Biochemist: How does a small helical binder grip a surface that mixes arginines and lysines with nonpolar patches and loop backbone? That is the problem posed by this DUF1016 N-terminal domain-containing protein from Myceligenerans.

The target sequence is: MTMTTTRPATVEPVGYTEFYETLRTRLREGRLRAARAANIELLLVYWRTGSELLERDGEFGWGTKAAERISEDVHRDFTAKGWTPDDILRMRQFAEAWPDSEAITRGPIGLLPWEHITVLLDQLDTREGRDRYAAKAIKHGWSPTTLAHAIEHEPRRRLTECLVDRRVVGGHGFEVPSA

The starting binder is: SKKKYESALMDFINAFFSDLLDLQQAKEGGVSKEERLDRFESKEKEMREEQEKYGFSEELVDDLISILKEEAE

Structure prediction before any mutation:
Amino acid sequence: MTMTTTRPATVEPVGYTEFYETLRTRLREGRLRAARAANIELLLVYWRTGSELLERDGEFGWGTKAAERISEDVHRDFTAKGWTPDDILRMRQFAEAWPDSEAITRGPIGLLPWEHITVLLDQLDTREGRDRYAAKAIKHGWSPTTLAHAIEHEPRRRLTECLVDRRVVGGHGFEVPSA
Amino acid sequence: SKKKYESALMDFINAFFSDLLDLQQAKEGGVSKEERLDRFESKEKEMREEQEKYGFSEELVDDLISILKEEAE
């Protein structure tokens, strides 16, 4: 007595499912690589802007008033939600906090969107603390809001059974200037 | 103007890439699916607001939102 063991897929070529799964994975990974590259390029624009402002620190006219003028000119020429005077001063702080741009291209902060970096700059004042929390945010996939809460509550954790709110609601969107 | 529309579109695409990176890192970091979907819904809302403000193609915006949703799931 003979038994039929297998029926081919009715409408698929032989090996199609495996072929397509490989293609789908490759497409998804390609999109993620593009996103990482775009983030690095934007951070490098911010870093170089900040580095050039640091070179002019203390020169007449290159303080807060220059940040205001840069902001006005960028918004005149581009549609951008960021590039406020405060953001531009944060770009200066960014280049001061990480004086070597390889921190972006070869280090973990290149994986962080700008909003995360602004949280690190606003809420921490040492390179060591900023690098530590950058690594934590990447490892745990923290939103900028969760990152800010983690920084704020770390001393409370050592003093009490301080609880980070486990139901943190997601924050606002990240603004990225157009080049 | 045409130049301001193009600048807004590039800014929108850059924001999309930032959002995709955020969702990917959340997934690799073990953030719950419920929280990843909540983040996605917030990003979708912002993208629709930008679409309405600048008149971006509905087909383009729908495609980008679909990509973000896939990553959040």

Structural biologist: It has to accommodate the charges while covering the patches. Every structure and outcome here is computed, not measured. Each mutant is compared with the template, the best design so far.

Biochemist: Take Glu71Arg, in the binder's third helix, where the glutamate forms a salt bridge with target Arg28.

Structural biologist: Predicted affinity falls, and no reliable pose emerges. Reversing the charge probably turns attraction into repulsion, so Glu71 stays.

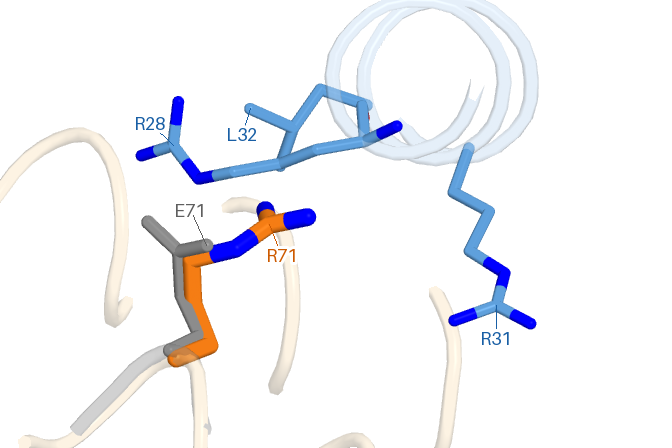
Glu71Arg overlaid on the template's pose near target Arg28, Arg31 and Leu32, with the old side chain gray, the new one orange and target residues blue. Dashes in these pictures mark polar contacts in a single prediction; the text goes by what most predictions agree on, which may be fewer bonds.

Biochemist: What about Asp11Lys, in the first helix? The aspartate only grazes target Thr79.

Structural biologist: It is predicted to be deleterious and is dropped. The binder cannot be placed confidently. Extra positive charge may suit this basic site poorly, though that faint contact explains little.

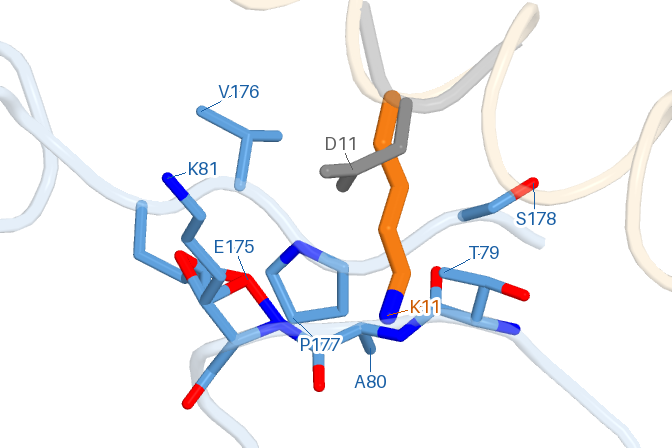
Asp11Lys overlaid on the template's pose near target Thr79, Ala80 and Lys81.

Biochemist: Next come Lys3Ile, Phe17Asn and Glu50Asp together. In the first helix, Lys3 has no lasting contact and Phe17 lies against target Ala34, Ala35 and Ala38. Glu50, in the second, pairs with target Lys81.

Structural biologist: Predicted binding is improved, making this the template. Ile3 brushes target Asp77, Asn17 rests on Ala35, and Asp50 keeps the salt bridge. Binder Leu21 also reaches target Ala35, and binder Glu70 pairs with target Arg24. A smaller residue 17 may let the helix settle closer, but no single replacement can take the credit.

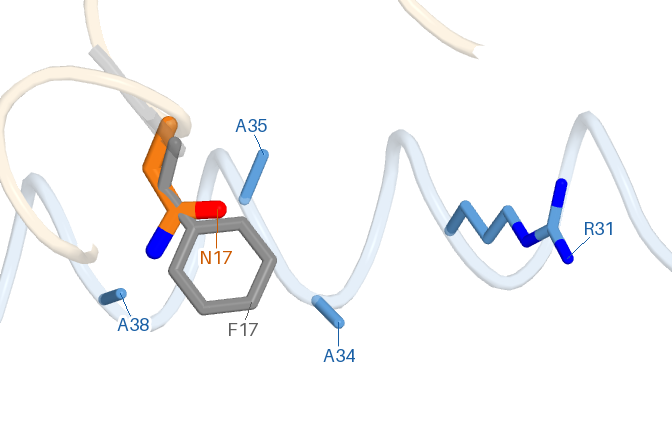
Phe17Asn beside target Arg31, Ala34, Ala35 and Ala38.

Biochemist: And Asp22Tyr? This first-helix aspartate just reaches target Trp142.

Structural biologist: That is expected to reduce affinity, and the pose becomes uncertain. The ring may be too bulky, or the lost charge may matter. Asp22 remains.

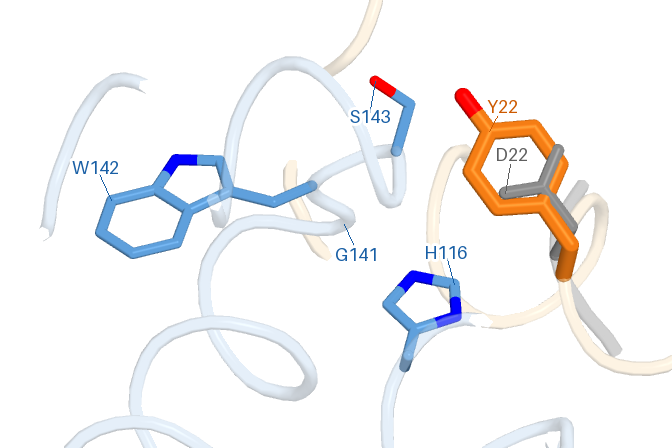
Asp22Tyr near target His116, Trp142 and Ser143.

Biochemist: One turn earlier, Ser18Met replaces a serine in light contact with target Pro113.

Structural biologist: The predicted loss is large, with no dependable pose, so serine stays. Methionine probably needs more room than this spot offers.

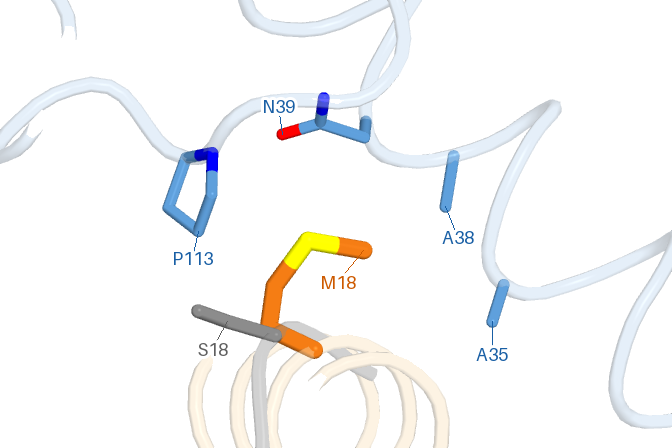
Ser18Met among target Ala35, Ala38, Asn39 and Pro113.

Biochemist: How does Gln25Tyr fare? The glutamine, late in the first helix, hydrogen-bonds to the backbone of target Leu111.

Structural biologist: Predicted affinity rises, and Tyr25 joins the template. It preserves the hydrogen bond while lying against target Leu111 and Ile138. The ring probably adds nonpolar burial without sacrificing the polar anchor.

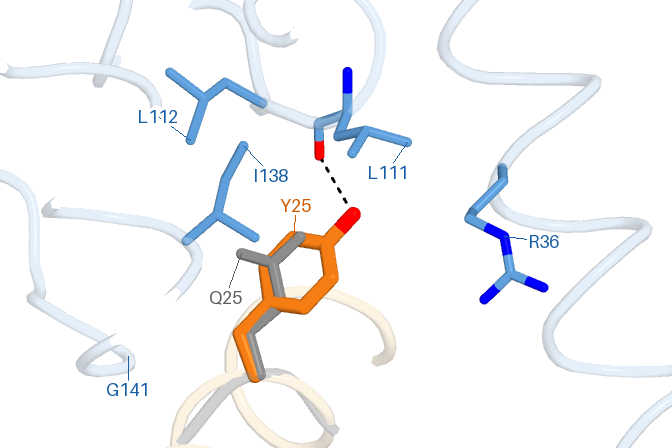
Gln25Tyr with target Arg36, Leu111 and Ile138.

Biochemist: Next door is Gln24Ala. That glutamine touches target Leu32 and hydrogen-bonds to target Arg36.

Structural biologist: This is predicted to be beneficial and is carried forward. Alanine retains the Leu32 contact without the hydrogen bond. An exposed bond between flexible side chains may be worth little, and alanine favors a helix.

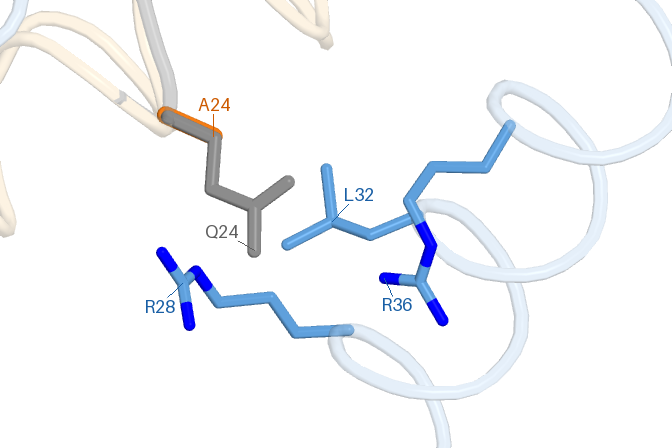
Gln24Ala beside target Arg28, Leu32 and Arg36.

Biochemist: What happens with Ile13Lys? This first-helix isoleucine makes no consistent contact with the target.

Structural biologist: There is a large predicted gain, and the template takes Lys13. The lysine makes no consistent contact either, although binder Ile3 now meets target Phe78. The contacts don't explain so big a change; perhaps a polar residue here suits the binder's own fold.

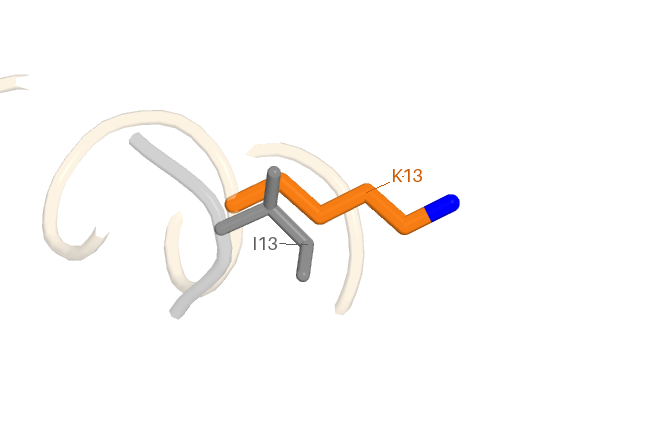
Ile13Lys, with no target residue near enough to draw.

Biochemist: In the binder's second helix, consider Arg39Met. The arginine hydrogen-bonds to the backbone of target Gly141 and leans on Ser143.

Structural biologist: Predicted binding is reduced, so arginine is retained. Methionine holds neither contact, presumably because it cannot donate a hydrogen bond to that loop.

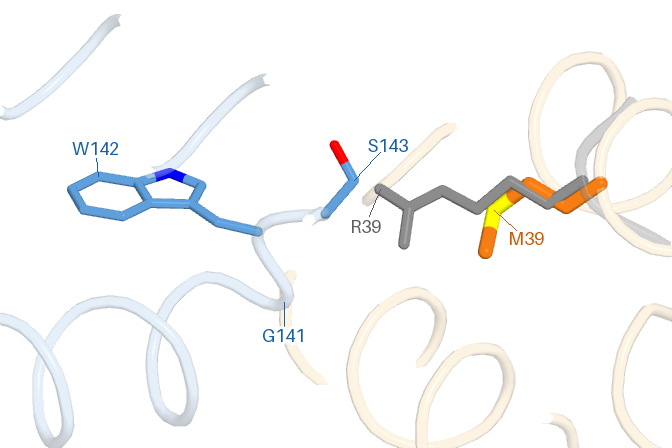
Arg39Met beside target Gly141, Trp142 and Ser143.

Biochemist: Back in the first helix, Ala26 skims the same target Gly141. What does Ala26Ile do?

Structural biologist: Predicted affinity falls sharply, and alanine stays. Isoleucine presses on Gly141 and binder Asn17 gains target Ala38, but binder Ile3 loses target Phe78 and binder Ser18 loses target Pro113. The added bulk seems to shift the whole helix.

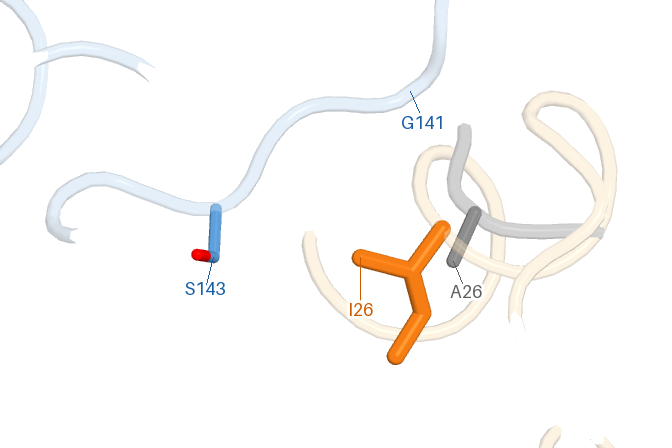
Ala26Ile near target Gly141 and Ser143.

Biochemist: And a polar replacement for that lightly touching alanine, Ala26Asn?

Structural biologist: It is expected to reduce affinity greatly and is discarded. Asparagine hydrogen-bonds to the Gly141 backbone, but binder Arg39 no longer rests on target Ser143. Together, the two mutants suggest that this position needs a small side chain.

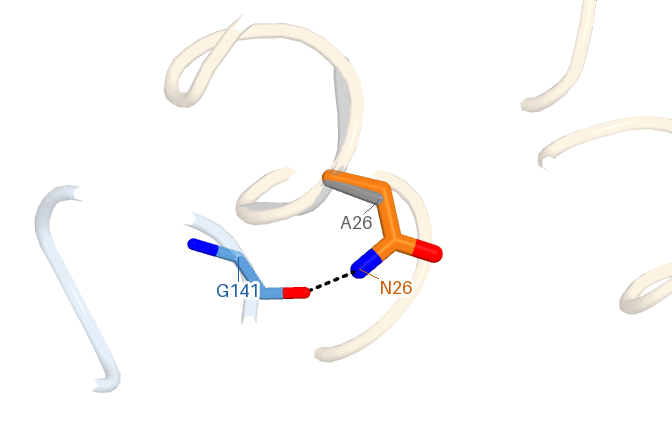
Ala26Asn beside target Gly141.

Biochemist: Tyr25Phe removes the hydroxyl from the binder residue that hydrogen-bonds to target Leu111 and covers Leu111 and Ile138.

Structural biologist: The result is a predicted loss, so tyrosine stays. Phenylalanine keeps the packing but lacks the hydrogen bond, which suggests that the hydroxyl contributes in its own right.

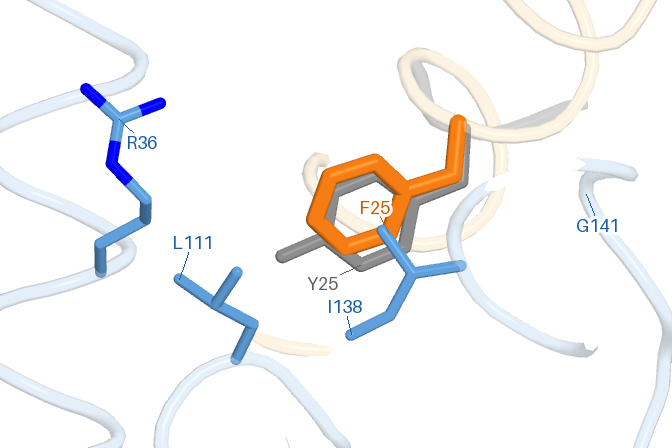
Tyr25Phe with target Arg36, Leu111 and Ile138.

Biochemist: Then there is Gly29Ala, at the end of the first helix, where glycine sits at the fringe of target Lys139, His140 and Gly141.

Structural biologist: Predicted binding is essentially unchanged, and so the template stands. Alanine meets His140 while binder Tyr25 loses target Ile138, and the effects may cancel.

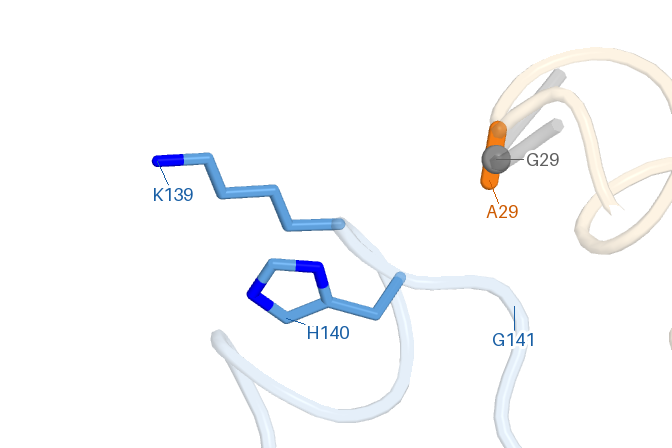
Gly29Ala near target Lys139, His140 and Gly141.

Biochemist: At that helix's other end, what about Lys4Asn? The lysine hydrogen-bonds to the backbone of target His75 and Arg76, lies along Asp77 and Phe78, and bonds to Thr79 through its own backbone.

Structural biologist: It is predicted to be roughly neutral and is not adopted. Of those contacts, only the Thr79 bond survives. Binder Ser7 gains packing against Thr79, while binder Ile3 loses Phe78. The main-chain bond may matter more than the lysine side chain.

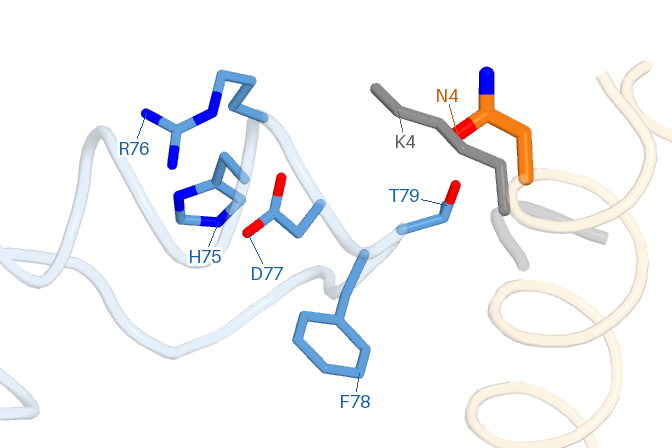
Lys4Asn alongside target His75, Arg76, Asp77, Phe78 and Thr79.

Biochemist: Leu21Ile alters a first-helix leucine nestled against target Ala35, Arg36 and Asn39.

Structural biologist: Predicted affinity holds about level, and leucine remains. Isoleucine keeps those neighbors and adds target Pro113, so either shape apparently fits.

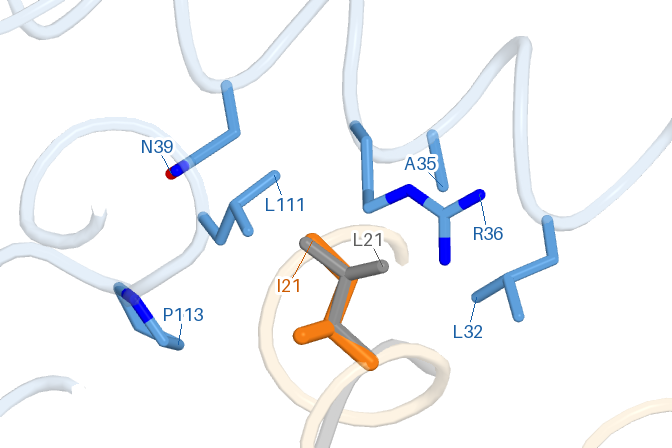
Leu21Ile among target Ala35, Arg36, Asn39 and Pro113.

Biochemist: Now combine Lys4Thr, Leu21Arg and Asp22Asn. Lys4 lines the target from His75 to Thr79, Leu21 sits on target Ala35, Arg36 and Asn39, and Asp22 lightly touches target His116, Trp142 and Ser143.

Structural biologist: Predicted binding is greatly reduced, with no trustworthy pose, and none is kept. Arginine beside target Arg36 is a plausible cause, as is losing the aspartate's charge, but the effects cannot be separated.

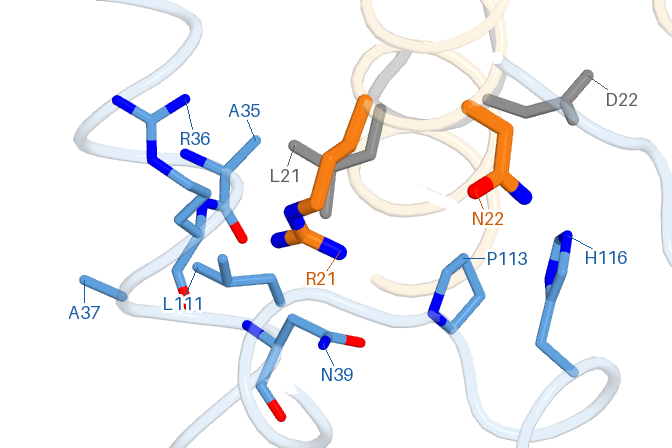
Leu21Arg and Asp22Asn overlaid on the template's pose near target Ala35, Arg36, Asn39 and His116.

Biochemist: Which design comes out best overall?

Structural biologist: The one carrying Lys3Ile, Ile13Lys, Phe17Asn, Gln24Ala, Gln25Tyr and Glu50Asp. Its interface is modelled with confidence, and its predicted binding is far better than the starting binder's.

Its sequence is: SKIKYESALMDFKNAFNSDLLDLAYAKEGGVSKEERLDRFESKEKEMREDQEKYGFSEELVDDLISILKEEAE

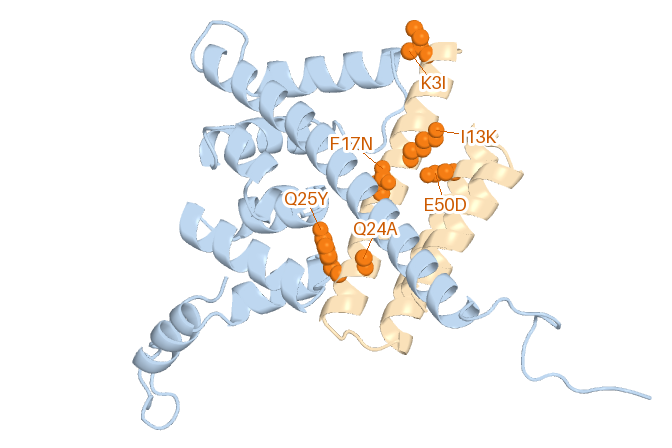
The final complex, with the target pale blue, the binder pale orange and side chains that differ from the start as orange spheres.

Biochemist: So what does this target want from a binder?

Structural biologist: The predictions favor a first helix that carries most of the interface. Binder residues 3, 4, 7 and 8 meet the loop around target Phe78 and Thr79, partly through backbone hydrogen bonds. Leu20, an aliphatic residue at 21 and alanine at 24 cover the target helix around Leu32 and Ala35. Position 25 favors tyrosine, which both packs and hydrogen-bonds at target Leu111.

From the other helices, binder Arg39 bonds to the backbone of target Gly141, while acidic residues at 50, 70 and 71 pair with target Lys81, Arg31 and Arg28 in the final model. Away from the interface, binder position 13 favors lysine over isoleucine.

The predictions argue against enlarging binder positions 18 and 26, putting tyrosine at 22, reversing the charge at 11 or 71, or removing the hydrogen-bond donors at 25 and 39.